# Reading a nanobody interface on a molybdopterin synthase subunit

The surface this nanobody covers is a patch of strands and loops, where exposed aromatic and aliphatic side chains lie among acidic ones. It belongs to the molybdopterin synthase sulfur carrier subunit of Orbilia oligospora.

Target sequence: MASTFTVLYFASAHTYTGKSEDAVPGPMTVSKLFPYLEEKYPGFRKKVLGSCALSVNLDYVDLAEDSEREIQNGDEVGIIPPVSSG

Starting nanobody (VHH) sequence: QVQLVESGGGSVQAGGSLRLSCAASGYTSDIGLMAWFRQAPGKGDERVAVIVVSDDSTNYADSVKGRFTISQDNAKNTVYLQMNSLKPEDTALYYCASASRGPKGKSVKNWGQGTQVTVSS

Predicted starting complex, target first:
Amino acid sequence: MASTFTVLYFASAHTYTGKSEDAVPGPMTVSKLFPYLEEKYPGFRKKVLGSCALSVNLDYVDLAEDSEREIQNGDEVGIIPPVSSG
Amino acid sequence: QVQLVESGGGSVQAGGSLRLSCAASGYTSDIGLMAWFRQAPGKGDERVAVIVVSDDSTNYADSVKGRFTISQDNAKNTVYLQMNSLKPEDTALYYCASASRGPKGKSVKNWGQGTQVTVSS
């Protein structure tokens, strides 16, 4: 009986949090995830999350169009910062 | 469409090594993520490793950290899984997946058919 979903941190998200992953209590909508992570890691939204791509179970998620998509317990969410060198 | 073909599976004794390959073909230019999953008998799917194509950043399941390495060769559109120090519990069908980001954020996800890895004690 899963009570959390997993957040996977890549690149600068890994650097900022100091972790490769977190277990986050769910379910929660996509729109609530970034505020949750900001509370846990102050400054995260401005420094990292504002430019990140987001995936849920390898499905890329559009924060504007998919804001009400519910992340279920047992899901895996990827936090994927952009690359400056392109 | 992206097609994914795995290879490199087989039987090996515990403690041994195998290297899996996942060759991508078709419309590969928008692939952003590649991943390896495995399905053991009687168990659900497990994400083994993920690589971000653009910067080689990776993430591993705890069960394989320090033993498995995901890597890529972008010139060949191929992703690899180097599996060392294999254990019987690593026995599974290993398959790769890709995620492409399409227009307006629409995701395109593709799965390979898998390659069997059997680790005997």

In the starting model, the binder's CDR1 and CDR3 loops gather around target L58 and Y60, while CDR2 covers target F10. Residues are numbered sequentially along each chain, not by an antibody scheme. Every structure here is computed, and every effect on binding is predicted from those models rather than measured. Each mutant is made from, and compared with, the best design so far, called the incumbent.

## 1. S100G

Problem: Binder S100, in CDR3, only grazes target Y60. What would you expect from S100G?

Solution: Expect weaker binding. Glycine still grazes Y60, but binder L33 loses contact with target L58, and binder K109 loses its hydrogen bond to the backbone of target N57. A more flexible loop may unsettle these neighbours. The incumbent stays.

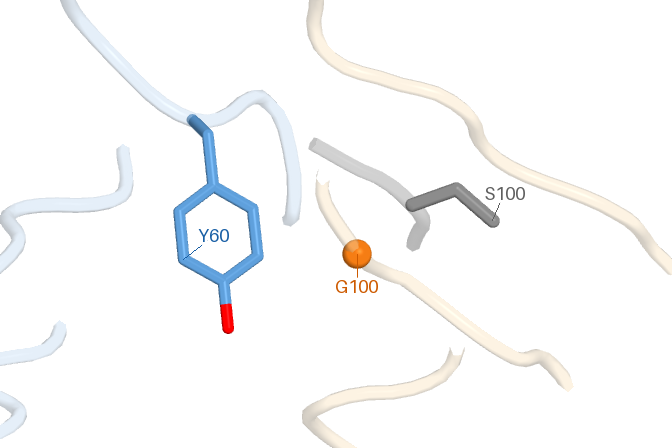
S100G beside target Y60, with the old side chain gray, the new one orange and target residues blue. These views use one predicted model apiece and draw its polar contacts as dashes; a bond that most other predictions lack is treated as absent in the text.

## 2. K104N

Problem: Binder K104, in CDR3, has no lasting contact with the target. Does the K104N mutant bind more or less avidly than the incumbent?

Solution: About equally, by prediction. Asparagine finds no regular partner either, so the positive charge seems dispensable here. The substitution is not kept.

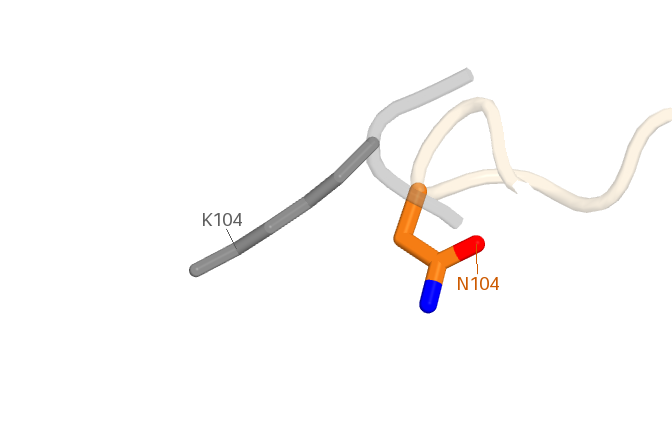
K104N, with no target residue near enough to draw.

## 3. K104D

Problem: K104D reverses the charge at the same unengaged binder position. What is the net effect on binding?

Solution: Essentially none is predicted. Aspartate also makes no consistent contact, and probably sits too far from the target's acidic groups to be repelled. The incumbent stands.

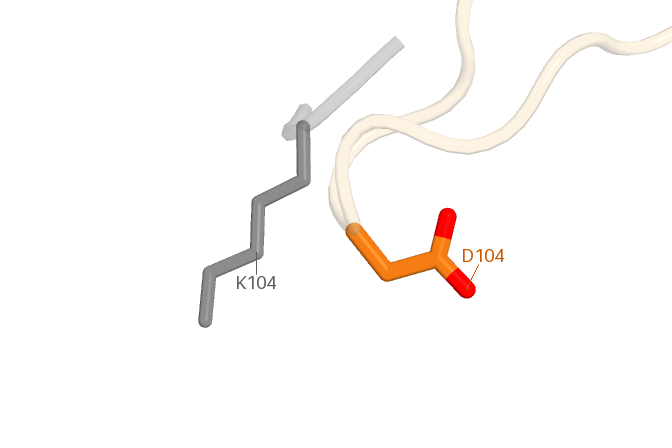
K104D, with the old binder laid onto the new pose and no target residue close enough to show.

## 4. G32T and R101K

Problem: Binder G32, in CDR1, brushes target Y60, and binder R101, in CDR3, rests against it. If your budget covers only improvements, does G32T with R101K qualify?

Solution: It doesn't; predicted binding falls sharply. Both new side chains lie against Y60, but binder A99 and S107 lose their packing there, and binder S57 leaves target A11. Crowding around the tyrosine is plausible, though this mutant cannot separate the two substitutions.

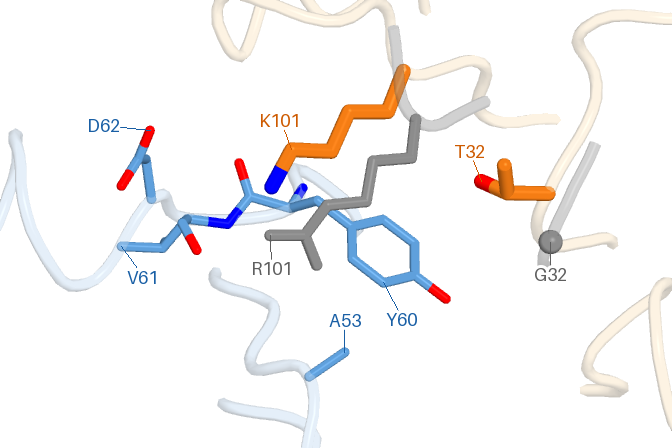
G32T and R101K with target A53, Y60, V61 and D62.

## 5. R101K and S107T

Problem: In CDR3, binder R101 leans on target Y60, while binder S107 contacts target D59 and Y60 and hydrogen-bonds to the Y60 backbone. Is R101K with S107T likely to make the binder stickier?

Solution: No, predicted binding is about unchanged, and neither is kept. Lysine still meets Y60, and threonine retains the D59 contact and the backbone bond. Binder T107 and A99 do not pack against Y60, however, and binder L33 leaves target L58. Tolerance of R101K here casts suspicion on G32T in the previous mutant, without proving it responsible.

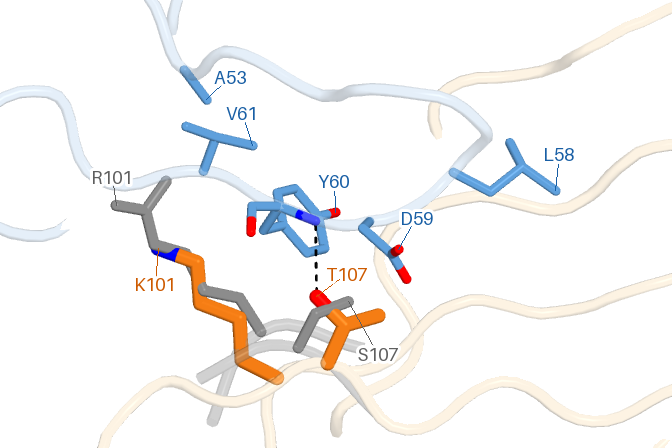
R101K and S107T among target A53, L58, D59, Y60 and V61.

## 6. L33A

Problem: Binder L33, in CDR1, nestles among target L58, Y60 and I80. Would L33A tighten or loosen the grip?

Solution: Loosen it greatly, the prediction says. The mutant has no reliable modelled placement, so its contacts cannot be read. Alanine is probably too short to bridge these hydrophobic side chains. Leucine stays.

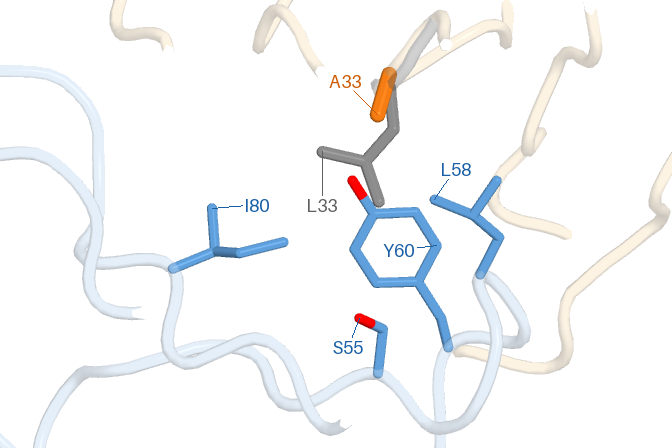
L33A with target S55, L58, Y60 and I80.

## 7. V52E

Problem: Binder V52, in CDR2, sits against target F10 and I80. What would you expect from V52E?

Solution: Expect much weaker binding. Glutamate reaches the same residues, but placing a carboxylate against nonpolar groups likely strips away its water without supplying a partner. The incumbent keeps valine.

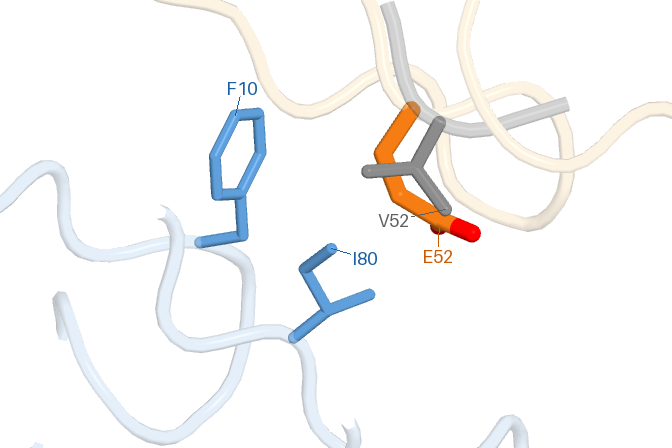
V52E against target F10 and I80.

## 8. T58A

Problem: Binder T58, in CDR2, makes only glancing contact with target F10. Does the T58A mutant bind more or less avidly?

Solution: More avidly, by prediction, and it becomes the incumbent. Alanine is just as marginal against F10, so the contacts do not explain the gain.

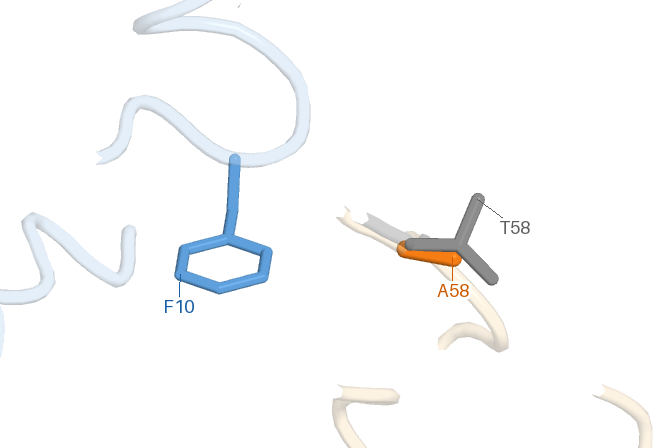
T58A near target F10.

## 9. N59W and S107F

Problem: Binder N59, in CDR2, touches target L8 and F10 and hydrogen-bonds to the target S20 backbone. Binder S107 lies against target D59 and Y60, hydrogen-bonding to D59 and the Y60 backbone. What is the net effect of N59W with S107F?

Solution: A large predicted loss, so the pair is dropped. No trustworthy bound arrangement emerges. Bulky rings may fit poorly where small polar groups form hydrogen bonds, but either substitution could be responsible.

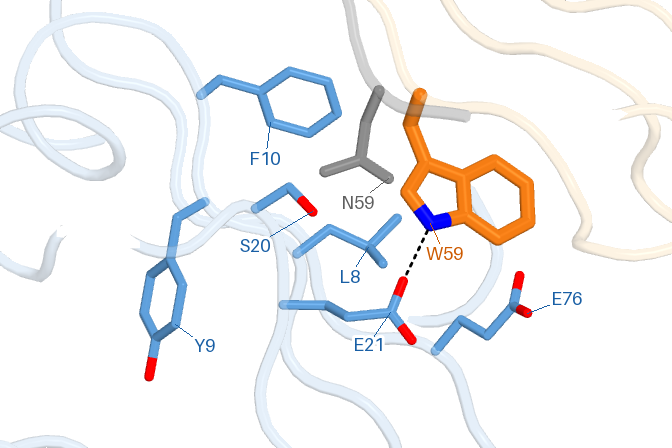
N59W with target L8, Y9, F10, S20, E21 and E76.

## 10. N59S

Problem: N59S shortens that same binder asparagine, which reaches target L8, F10 and the S20 backbone. Does it earn a place on a budget reserved for improvements?

Solution: It doesn't; computed binding drops steeply. Serine still touches L8 and F10, but neither it nor binder K65 now hydrogen-bonds to target S20. The position seems to need the reach of asparagine's amide, beyond simple polarity.

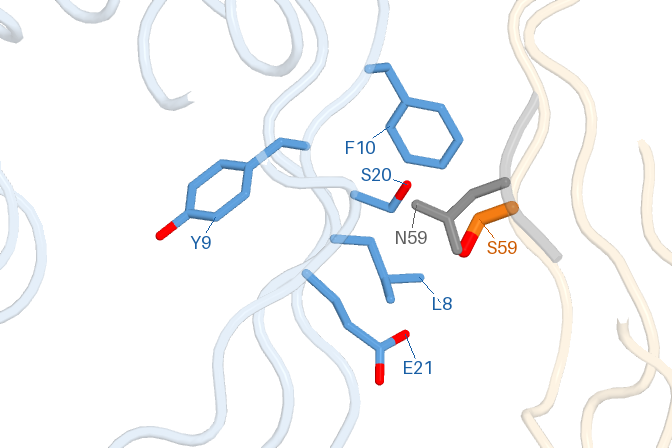
N59S with target L8, Y9, F10, S20 and E21.

## 11. K109L

Problem: Binder K109, in CDR3, runs along target L58 and D59 and hydrogen-bonds to the backbone of target N57. Is K109L likely to make the binder stickier?

Solution: No, it is predicted to be far less sticky. Leucine keeps the L58 contact, and binder V50 gains one there, but the hydrogen bond and the D59 contact vanish. Lysine, which stays, probably suits this spot by combining a nonpolar stem with a positive, hydrogen-donating tip.

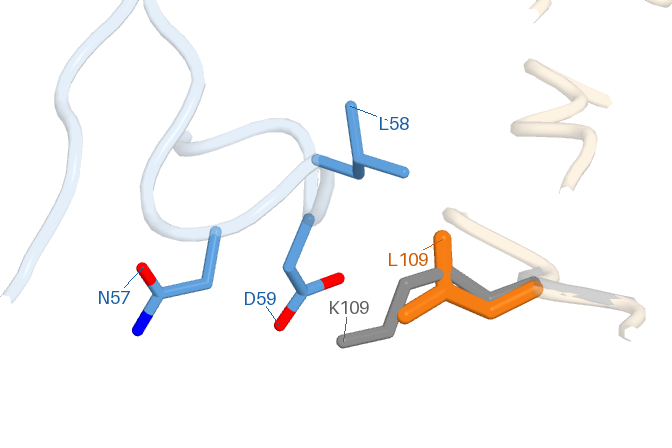
K109L beside target N57, L58 and D59.

## 12. L33G and A58D

Problem: Binder L33 spans target L58, Y60 and I80, while binder A58 skims target F10. Would L33G with A58D tighten or loosen the grip?

Solution: The modelled grip loosens drastically, and the binder cannot be placed with confidence. Removing the leucine side chain could suffice, given L33A, although the aspartate's share is unknown. Neither substitution is kept.

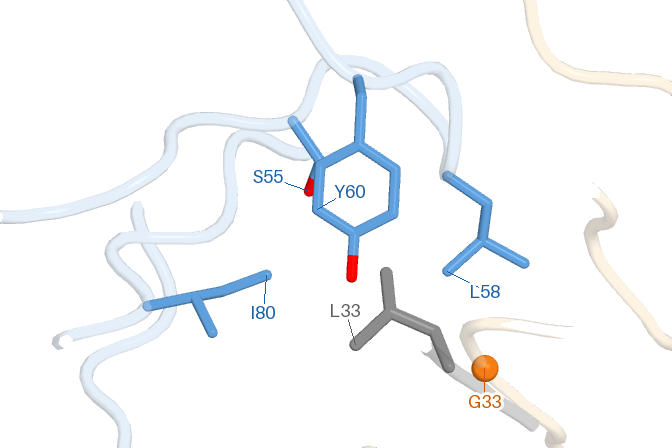
L33G with target S55, L58, Y60 and I80.

## 13. S54P and K104Y

Problem: Binder S54, in CDR2, contacts target V83, while binder K104 has no regular partner. What would you expect from S54P with K104Y?

Solution: Expect stronger binding; both enter the incumbent. Proline stays against V83, and tyrosine remains unengaged. Hydrogen bonds appear from binder S57 to the target A11 backbone and from binder N59 to target E21. Meanwhile, binder R47 stops packing against target L8 and E76, and binder K65 releases target S20. Proline may hold CDR2 in a favorable shape, but neither substitution is tested alone.

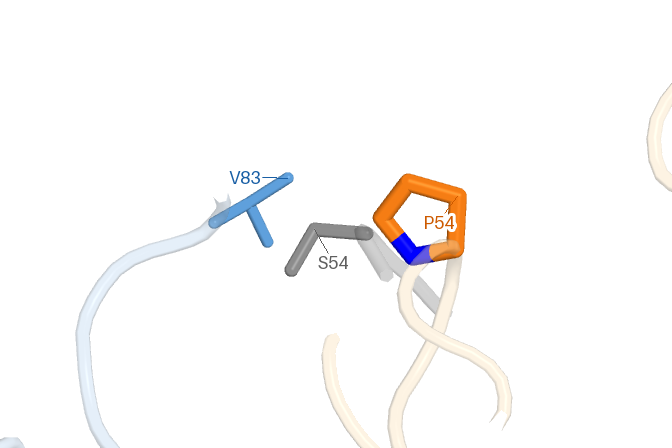
S54P next to target V83.

## 14. S57N

Problem: Binder S57, in CDR2, fits against target F10 and A11 and hydrogen-bonds to the A11 backbone. Does the S57N mutant bind more or less avidly?

Solution: Far less avidly, by prediction. Asparagine touches A11 but loses F10 and the backbone bond. Binder N59 also loses its bond to target E21, although binder R47 regains packing with target E76. The space probably suits a small hydroxyl better than an amide, and serine stays.

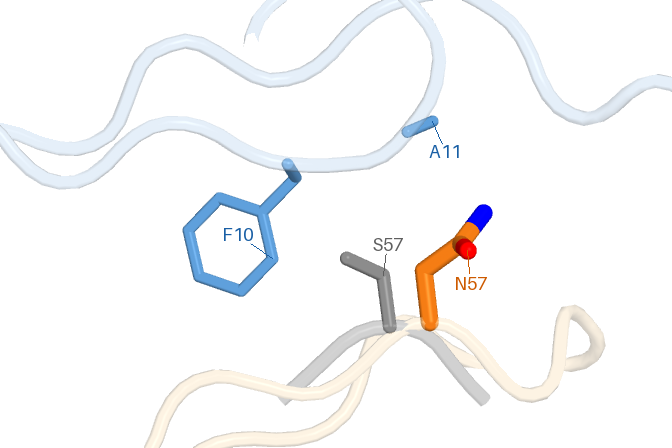
S57N beside target F10 and A11.

## 15. S100P

Problem: Binder S100 still only grazes target Y60. What is the net effect of S100P?

Solution: A predicted net loss, leaving the incumbent in place. Proline also grazes Y60, but contacts shift elsewhere. Binder R47 gains packing with target L8 and E76 and a salt bridge to target E21, while binder A35, P54 and S57 part from target L58, V83 and F10, respectively. Since flexible glycine and rigid proline both fare worse, serine may support a particular CDR3 shape.

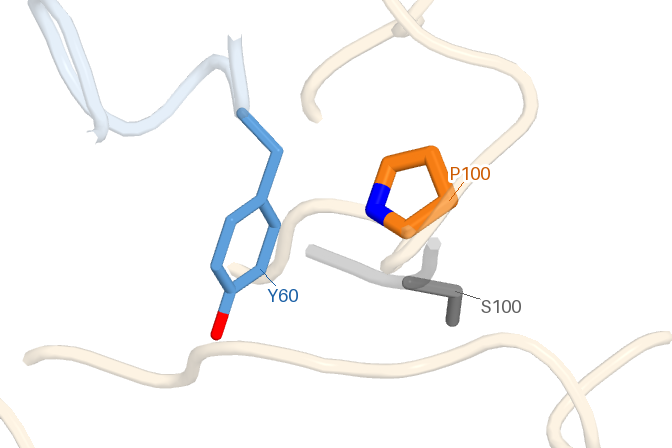
S100P near target Y60.

## 16. D55I

Problem: Binder D55, in CDR2, scarcely reaches target A11. With funds only for improvements, does D55I qualify?

Solution: It qualifies; predicted binding rises, and this mutant becomes the incumbent. Isoleucine settles against target V83, which binder P54 also touches. Trading a little-used charge for a branched hydrocarbon likely extends the hydrophobic contact.

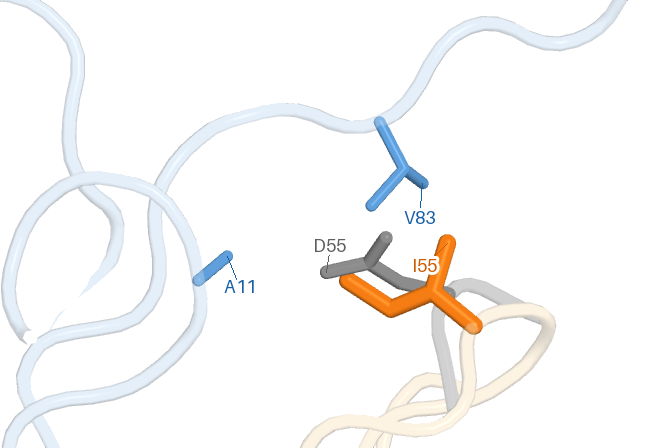
D55I with target A11 and V83.

## 17. S57D and A99W

Problem: Binder S57 contacts target F10 and A11 and bonds to the A11 backbone. Binder A99, in CDR3, tucks against target L58 and Y60. Is S57D with A99W likely to make the binder stickier?

Solution: No, it is expected to be much less sticky, and the pair is dropped. Aspartate keeps F10 and the backbone bond but loses packing with A11. Tryptophan keeps alanine's partners and adds hydrogen bonds to target D59 and the L58 backbone. Yet binder A35, V50 and V52 lose target L58, F10 and I80, respectively. The large ring may prop the surfaces apart, or the new charge may be costly beside F10; this mutant cannot tell which.

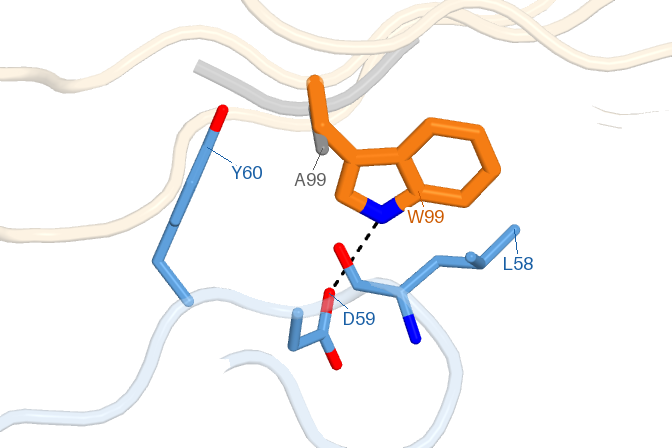
A99W with target L58, D59 and Y60.

## What the target wants from a binder

The best design is mutant 16, which carries S54P, D55I, T58A and K104Y and is predicted to bind far better than the start.

Final sequence: QVQLVESGGGSVQAGGSLRLSCAASGYTSDIGLMAWFRQAPGKGDERVAVIVVPIDSANYADSVKGRFTISQDNAKNTVYLQMNSLKPEDTALYYCASASRGPYGKSVKNWGQGTQVTVSS

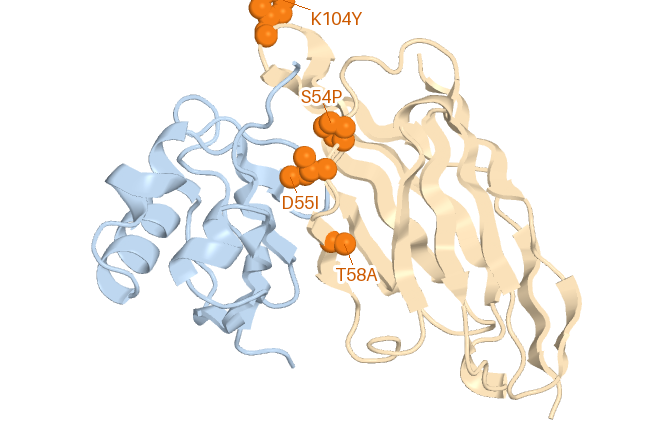
The final complex, with the target pale blue, the binder pale orange and side chains that differ from the start as orange spheres.

In this confidently modelled interface, the predictions favor nonpolar cover for the target's hydrophobic side chains. Binder L33 bridges target L58, Y60 and I80, with binder A35, F37 and A99 also surrounding L58. Binder V50 and V52 cover target F10, and binder P54 and I55 extend the interface over target V83.

Around that core, they favor polar side chains of well-matched length: binder S57 for the target A11 backbone, binder N59 for target E21, and a small hydroxyl-bearing residue at binder position 107 for the target Y60 backbone. Binder K109 bonds to the target N57 backbone and forms a salt bridge with target D59, while binder R47 and K106 pair with target E76 and E65. Among binder positions with little contact, 58 favors alanine over threonine, 100 favors serine, and 104 tolerates varied chemistry.

In the binder, the predictions argue against shrinking L33 or N59, placing an acid at 52, enlarging S57, removing the charged tip of K109, and putting glycine or proline at 100. Large aromatics at 59, 99 and 107, and threonine at 32, also look risky, though each is seen only alongside another substitution.